Client: The target is the histidine kinase domain of soybean (Glycine max) phytochrome B-2.

Target sequence: YICQGVKNPLSGIRFTNSLLEATCLSNEQKQFLETSAACEKQMLKIIHDVDIESIEDGSLELEKGEFLLGNVINAVVSQVMLLLRERNLQLIRDIPEEIKTLAVYGDQLRIQQVLSDFLLNIVRYAPSPDGWVEIHVHPRIKQISDGLTLLHAEFRMVCPGEGLPPELIQNMFNNSGWGTQEGLGLSMSRKILKLMNGEVQYIREAQRCYFYVLLELPVTR

Starting minibinder: RLDFSPGSQLISSLILLDDGLYFLAYAIDLSSREVTVYLISVDDPDDVERETYSFEDFLRRFS

Backbone model:
Amino acid sequence: YICQGVKNPLSGIRFTNSLLEATCLSNEQKQFLETSAACEKQMLKIIHDVDIESIEDGSLELEKGEFLLGNVINAVVSQVMLLLRERNLQLIRDIPEEIKTLAVYGDQLRIQQVLSDFLLNIVRYAPSPDGWVEIHVHPRIKQISDGLTLLHAEFRMVCPGEGLPPELIQNMFNNSGWGTQEGLGLSMSRKILKLMNGEVQYIREAQRCYFYVLLELPVTR
Amino acid sequence: RLDFSPGSQLISSLILLDDGLYFLAYAIDLSSREVTVYLISVDDPDDVERETYSFEDFLRRFS
């Protein structure tokens, strides 16, 4: 439960924060409050740490920890639900059940940021209305040595049709220039992914396009 | 109704107000260094409130 009557978006944020100080909340109220607070924290991290130079020269410090991969994927899907509604698009999910039990080590918030950005752009340029987008997750477990097990995770984020404008994709992979050029967000997300030793490709096929993302993370169970 | 510029990122969650569920969404424009905050009714999508802040103004107000 959250107070009624306030329609200013900033007041919604302040009201949510004031409820965090409340002593008694129902489980439903706590769930909404915790989700909203996590989103505020993520937004502030992005705004505070907007420094393309530290990302490009590799000096951005990752904040690594243990997390469930399923939670990240659920968060990524949740981040695009608003835009899917606005564009009247369906999301087709191919996410294996084993994802829910995988505990891995990495920068959870940066992985969410990067994957959400790629998926949002697929949703933004998908044909609409009456269209769809897809997210496919293919995990593979590799044991490297005693005490070291890696998750090799492949993500495909797919839309039918022609996909993203070619110039946007070129700017995403282009290192020339800093400023207000299109593709700056995608370029930043690709560079953050490289800092995490991941890789992204954009693939055009006859009737569909997709981002292919590769990420390897230690498994902690 | 949501019109994101290239380079924007979107972060959203549901919040429960007295009169229903809303999306509380942040569209973060890295190129202009602005954040637009949206409050969008789940039950009435035409009920949209928005305000835009510079990163500096938002951080100063939010503390």

Consultant: All the structures and effects here are a model's predictions, plausible but unconfirmed by experiment.

Client: What does Ile15Val, in the binder's first strand, do?

Consultant: It is predicted to be tolerated, without benefit, so the working design keeps Ile15. Isoleucine only grazes the target's Thr16 and Ser36. Valine, one carbon smaller, grazes those and Phe32, which suggests there was little packing to lose.

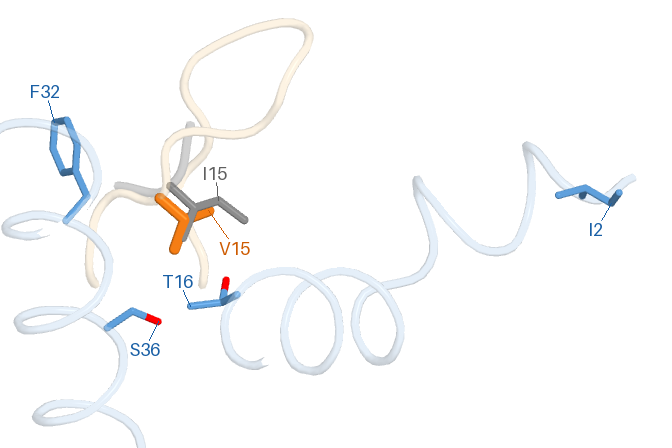
Ile15Val near target Ile2, Thr16, Phe32 and Ser36, with the old side chain gray, the new one orange and target residues blue. Dashes in these pictures mark polar contacts in a single prediction; the text goes by what most predictions agree on, which may be fewer bonds.

Client: What about Ile15Phe together with Ile28Phe in the second strand?

Consultant: The modelled interface deteriorates, and both are dropped. Binder Phe15 rests against target Phe32, while binder Phe28 keeps the isoleucine's contacts with target Met43 and Ile46 and adds Ile47. However, the binder shifts on the target, perhaps to accommodate the rings. Neither change can be blamed alone.

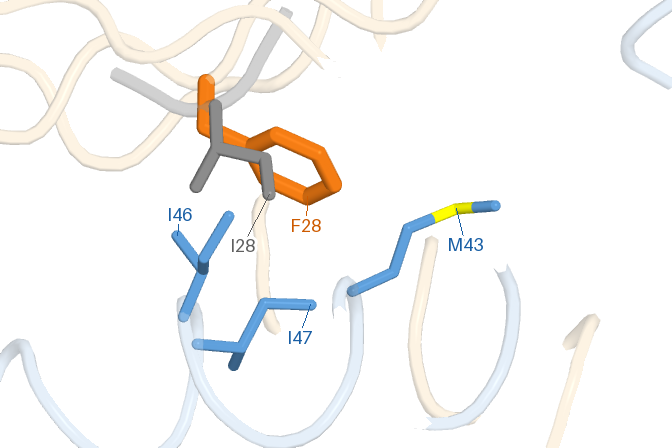
Ile28Phe beside target Met43, Ile46 and Ile47.

Client: And Gly7Asn, in the opening loop, with Ile15Leu?

Consultant: This pair is predicted to be advantageous and enters the working design. Glycine hardly reached target Gly185, whereas asparagine lies against target Glu182 and Leu184 and hydrogen-bonds to the backbone of Gly183 and Leu184. An amide suits such a loop's exposed backbone. Binder Leu15 makes only light contacts, though this round cannot divide the credit.

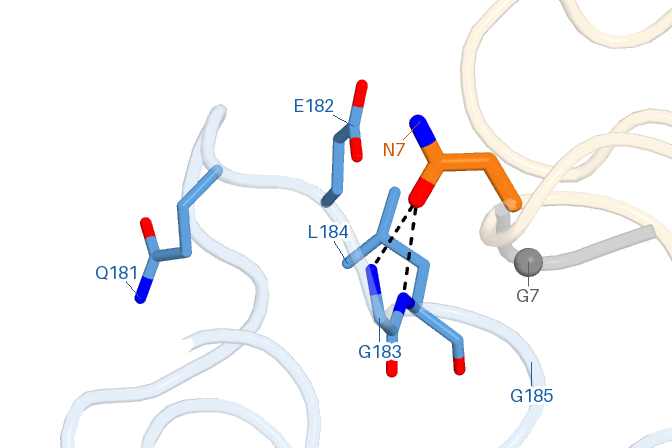
Gly7Asn beside the target stretch from Gln181 to Gly185.

Client: How do Gln9Arg in the first strand and Phe58Ile in the helix fare together?

Consultant: They are predicted to be harmless overall, and the working design stays as it is. Arginine trades glutamine's hydrogen bonds with target Ser189 and the Gly185 backbone for a bond to Ser116 and a salt bridge with Asp117. Binder Ile58 keeps target Met43 and Ile47 but loses Ile13 and Leu44.

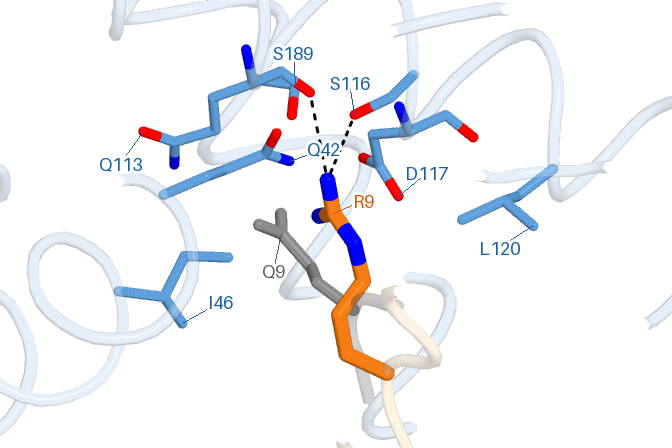
Gln9Arg among target residues including Gln113, Ser116, Asp117 and Ser189.

Client: What happens with Ala25Asp in the second strand?

Consultant: It is predicted to be severely damaging, so Ala25 stays. Alanine just brushes target Leu82, and aspartate finds no stable partner on the target. A likely cause is the cost of an unpaired charge beside a hydrophobic surface. Aspartate is also a poor strand former.

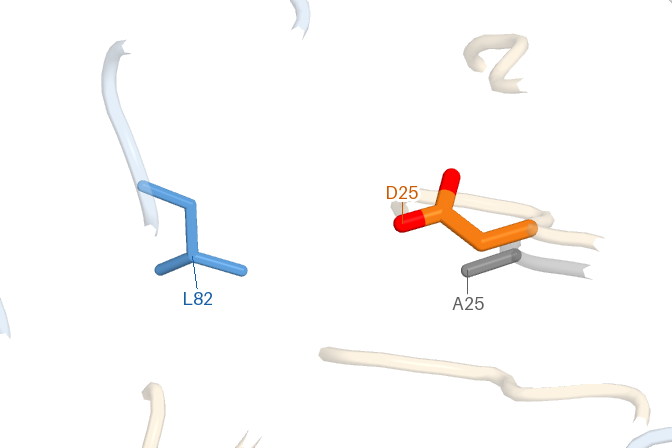
Ala25Asp near target Leu82.

Client: And Phe55His, in the binder's helix?

Consultant: That is predicted to be harmful and is set aside. Phenylalanine covers the target's Ile47 and Val50, while histidine reaches only Ile47. The smaller, more polar ring probably makes a poorer match for this greasy patch.

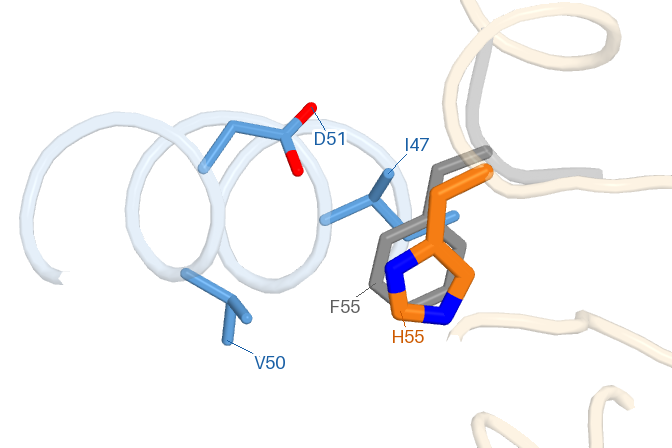
Phe55His with target Ile47, Val50 and Asp51.

Client: What comes of Glu49Gln in the fourth strand?

Consultant: The modelled interface holds steady, and Glu49 remains. Both side chains lie against target Lys7 and Pro9, with glutamine also meeting Asn8. The negative charge therefore seems dispensable, despite the nearby lysine.

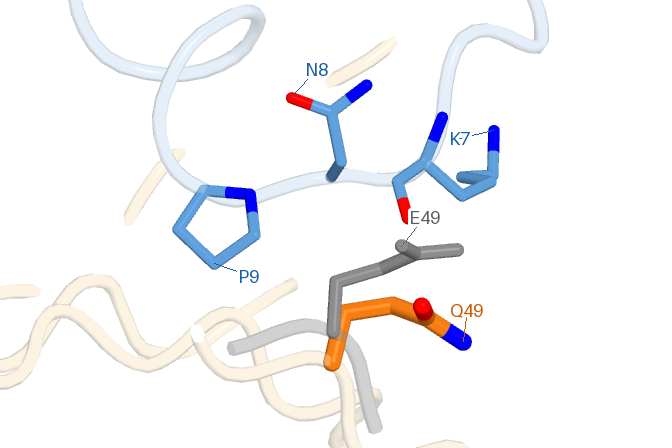
Glu49Gln alongside target Lys7, Asn8 and Pro9.

Client: How about Ser5Ile in the opening loop?

Consultant: It is predicted to be harmless but no better, so it is not carried forward. Either residue hydrogen-bonds to target Arg124 through its own backbone, which may be why the choice of side chain matters little.

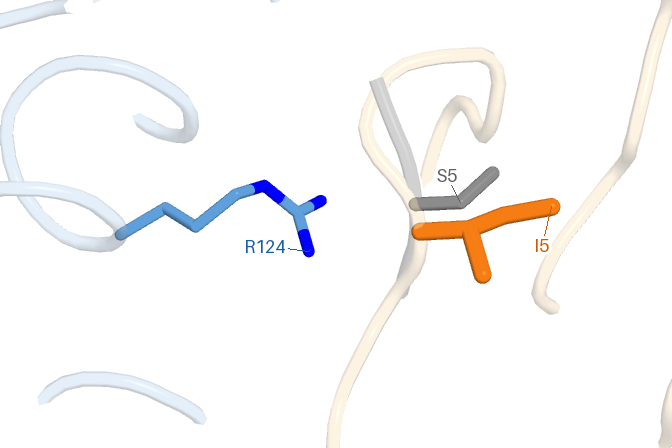
Ser5Ile next to target Arg124.

Client: What does Val42Gln do, in the loop after the third strand?

Consultant: The modelled interface deteriorates, so valine is retained. Valine sits against target Arg85 and also hydrogen-bonds to it through the binder's backbone. Glutamine loses that bond and only skims the arginine. The compact, branched side chain may hold this loop in place better than a long, flexible one.

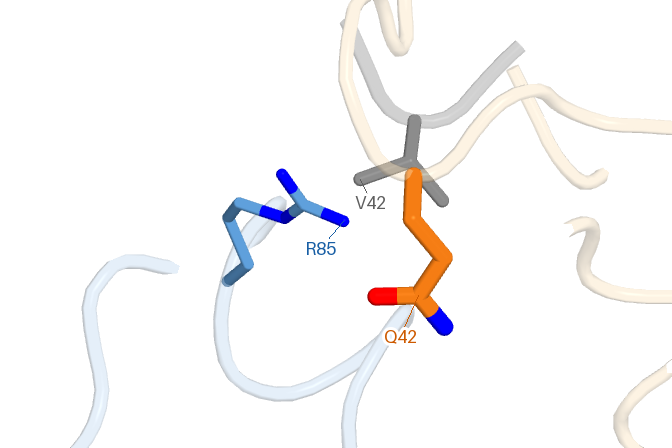
Val42Gln next to target Arg85.

Client: And Phe4Trp, back in the opening loop?

Consultant: This is predicted to be slightly helpful, and Trp4 joins the working design. Both rings contact the target's Leu83, Leu120 and Arg124, and the binder's backbone bond to that arginine persists. The larger ring may cover the same surface more fully, but the contacts themselves don't explain the small gain.

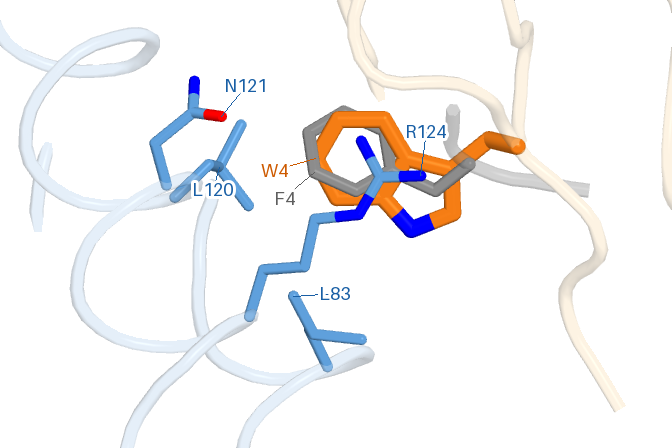
Phe4Trp among target Leu83, Leu120, Asn121 and Arg124.

Client: What if Gln9Arg is made by itself?

Consultant: Alone, it is predicted to be damaging, and Gln9 stays. Arginine again forms a salt bridge with target Asp117, but gives up glutamine's hydrogen bonds to target Gln113, Ser189 and the Gly185 backbone. A well-fitted neutral amide appears to be worth more here than a charge pair.

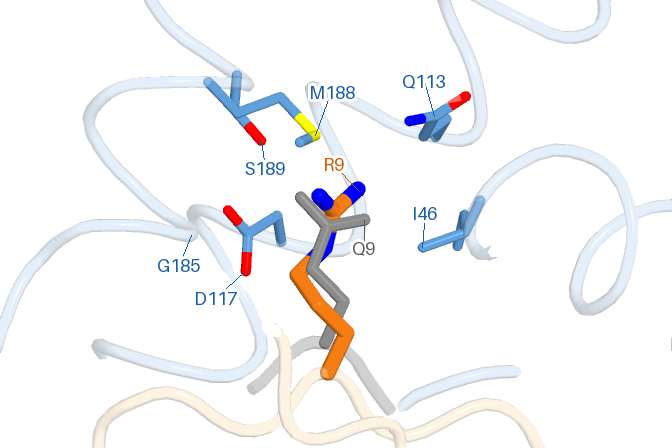
Gln9Arg with target residues including Gln113, Asp117, Gly185 and Ser189.

Client: How does Leu24Ala in the second strand turn out?

Consultant: The change is predicted to be tolerated, though with no gain the working design keeps leucine. Even alanine reaches target Ile13, as leucine did, so the extra bulk seems unnecessary for that contact.

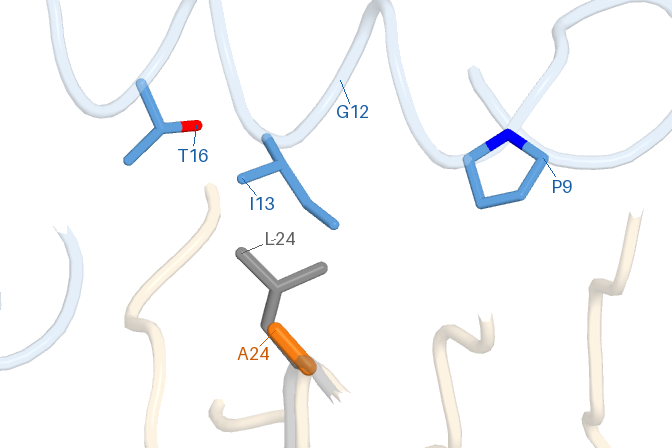
Leu24Ala near target Pro9, Gly12, Ile13 and Thr16.

Client: And Phe58Ile on its own?

Consultant: The modelled interface improves, and Ile58 is adopted. Phenylalanine met the target's Ile13, Met43 and Leu44, while isoleucine meets Met43 and Ile47. Elsewhere, binder Tyr26 gains target Cys39 and binder Phe23 gains target Met81, so the smaller side chain may let the binder settle better. In the earlier pairing, Gln9Arg may have cancelled this benefit.

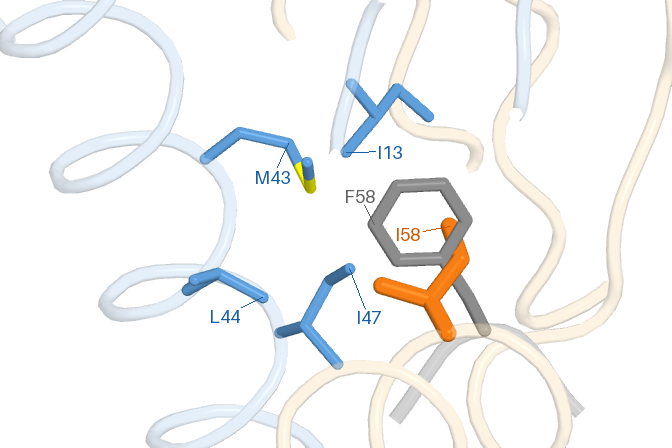
Phe58Ile with target Ile13, Met43, Leu44 and Ile47.

Client: What about Asn7Gly combined with Leu30Phe, in the loop after the second strand?

Consultant: Together they are predicted to be tolerated, leaving the working design unchanged. Glycine loses asparagine's contacts with target Glu182, Gly183 and Leu184 but forms a backbone bond with Gly185. Binder Phe30 keeps target Leu184 and Met188, loses Trp178, and adds Ile46, Val50 and Gly185. That broader packing might offset the missing amide, but neither effect is isolated.

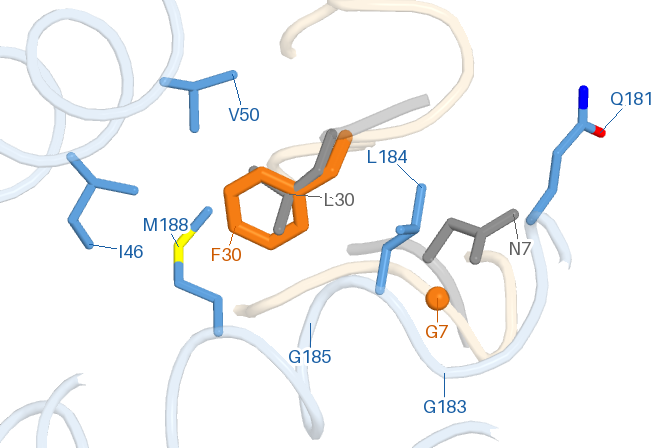
Leu30Phe and Asn7Gly near target residues including Ile46, Val50, Leu184, Gly185 and Met188.

Client: What is the effect of Phe62Tyr in the helix?

Consultant: The modelled interface is about as good as before, so Phe62 stays. Tyrosine retains target Ile13, Glu40 and Leu44, loses Arg14, and hydrogen-bonds to Glu40 and the Ile13 backbone. Those bonds may merely repay the cost of taking its hydroxyl out of water.

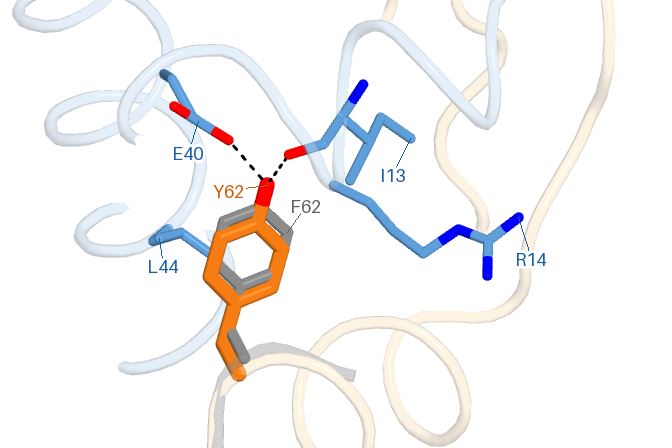
Phe62Tyr among target Ile13, Arg14, Glu40 and Leu44.

Client: And Pro45Tyr, in the loop before the fourth strand?

Consultant: It is predicted to be harmless, without earning a place in the working design. Proline scarcely reaches target Arg85, whereas tyrosine hydrogen-bonds to it and also lies against Leu82 and Glu86. Meanwhile binder Phe23 loses target Met81 and Arg85, so one set of contacts may simply replace another.

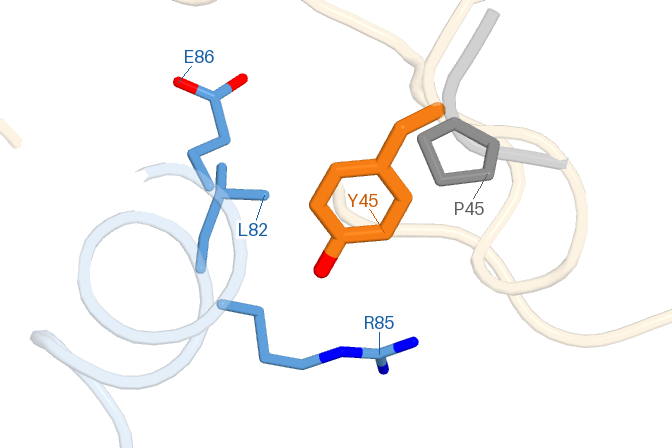
Pro45Tyr beside target Leu82, Arg85 and Glu86.

Client: How does a round with Pro6Glu in the opening loop and Leu17Phe in the first strand go?

Consultant: The modelled interface neither improves nor deteriorates, and neither change is kept. Glutamate exchanges proline's packing against target Arg124 and Glu182 for Tyr125 and Leu168. It hydrogen-bonds to Tyr125 but brings its charge close to the similarly negative Glu182. Binder residue 17 moves from target Val6 to Ile2 and Lys7. These gains and losses plausibly balance.

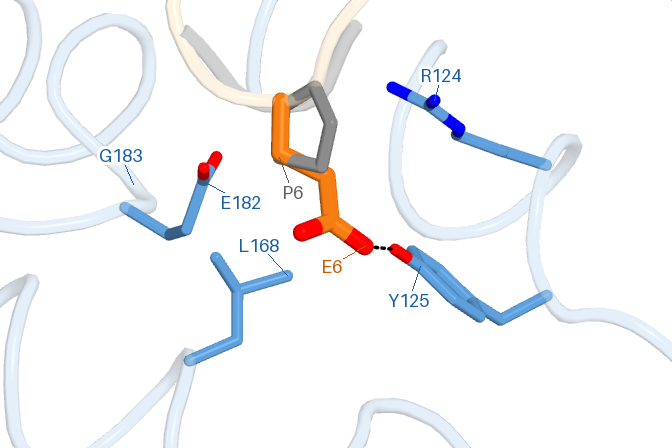
Pro6Glu with target Arg124, Tyr125, Leu168, Glu182 and Gly183.

Client: What does Arg61Tyr in the helix do?

Consultant: It is predicted to be mildly harmful, so arginine remains. Tyrosine keeps the contact with target Leu10 and adds Arg14, which doesn't explain the decline. Distant losses might contribute: binder Trp4 leaves target Leu83, and binder Ser13 loses its hydrogen bond to target Ser36.

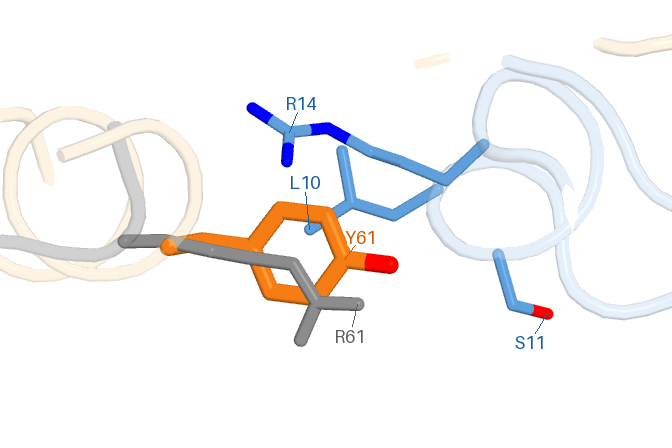
Arg61Tyr near target Leu10, Ser11 and Arg14.

Client: Which design comes out best overall?

Consultant: The one carrying Phe4Trp, Gly7Asn, Ile15Leu and Phe58Ile. Its interface is confidently modelled and predicted to be far better than the starting one.

Final sequence: RLDWSPNSQLISSLLLLDDGLYFLAYAIDLSSREVTVYLISVDDPDDVERETYSFEDILRRFS

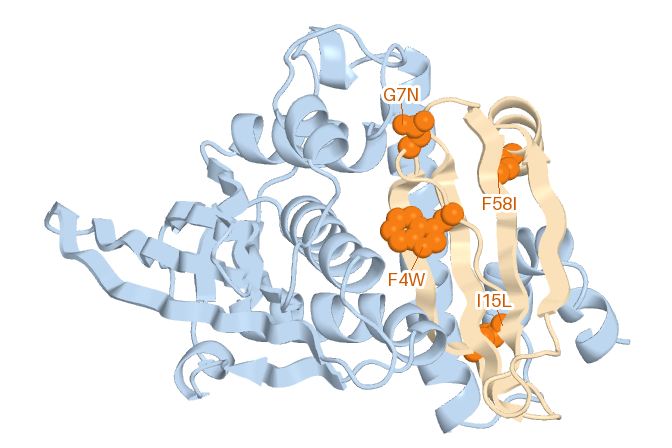
The whole final complex, with the target pale blue, the binder pale orange and side chains that differ from the start as orange spheres.

Client: So what does this target want from a binder?

Consultant: The predictions favor a hydrophobic face against the target's Met43, Ile46, Ile47 and Val50, supplied by binder residues including Ile28, Phe55 and Ile58. Fit seems to matter more than size, since isoleucine beats phenylalanine at 58, while phenylalanine beats histidine at 55. On another part of the site, they favor a large aromatic at binder position 4, with tryptophan slightly ahead, and compact Val42 against target Arg85.

They also favor neutral amides around the target's Gly183 to Ser189. Binder Gln9 has the clearer support, as Asn7 helps in a pair with Leu15 and is never tested alone.

Above all, they argue against aspartate in place of the binder's small, nonpolar Ala25. They also disfavor arginine at 9, glutamine at 42, paired phenylalanines at 15 and 28 and, mildly, tyrosine at 61. Binder positions 5, 24, 45, 49 and 62 accept the substitutions tried, but extra hydrogen bonds at 45 and 62 bring no predicted gain.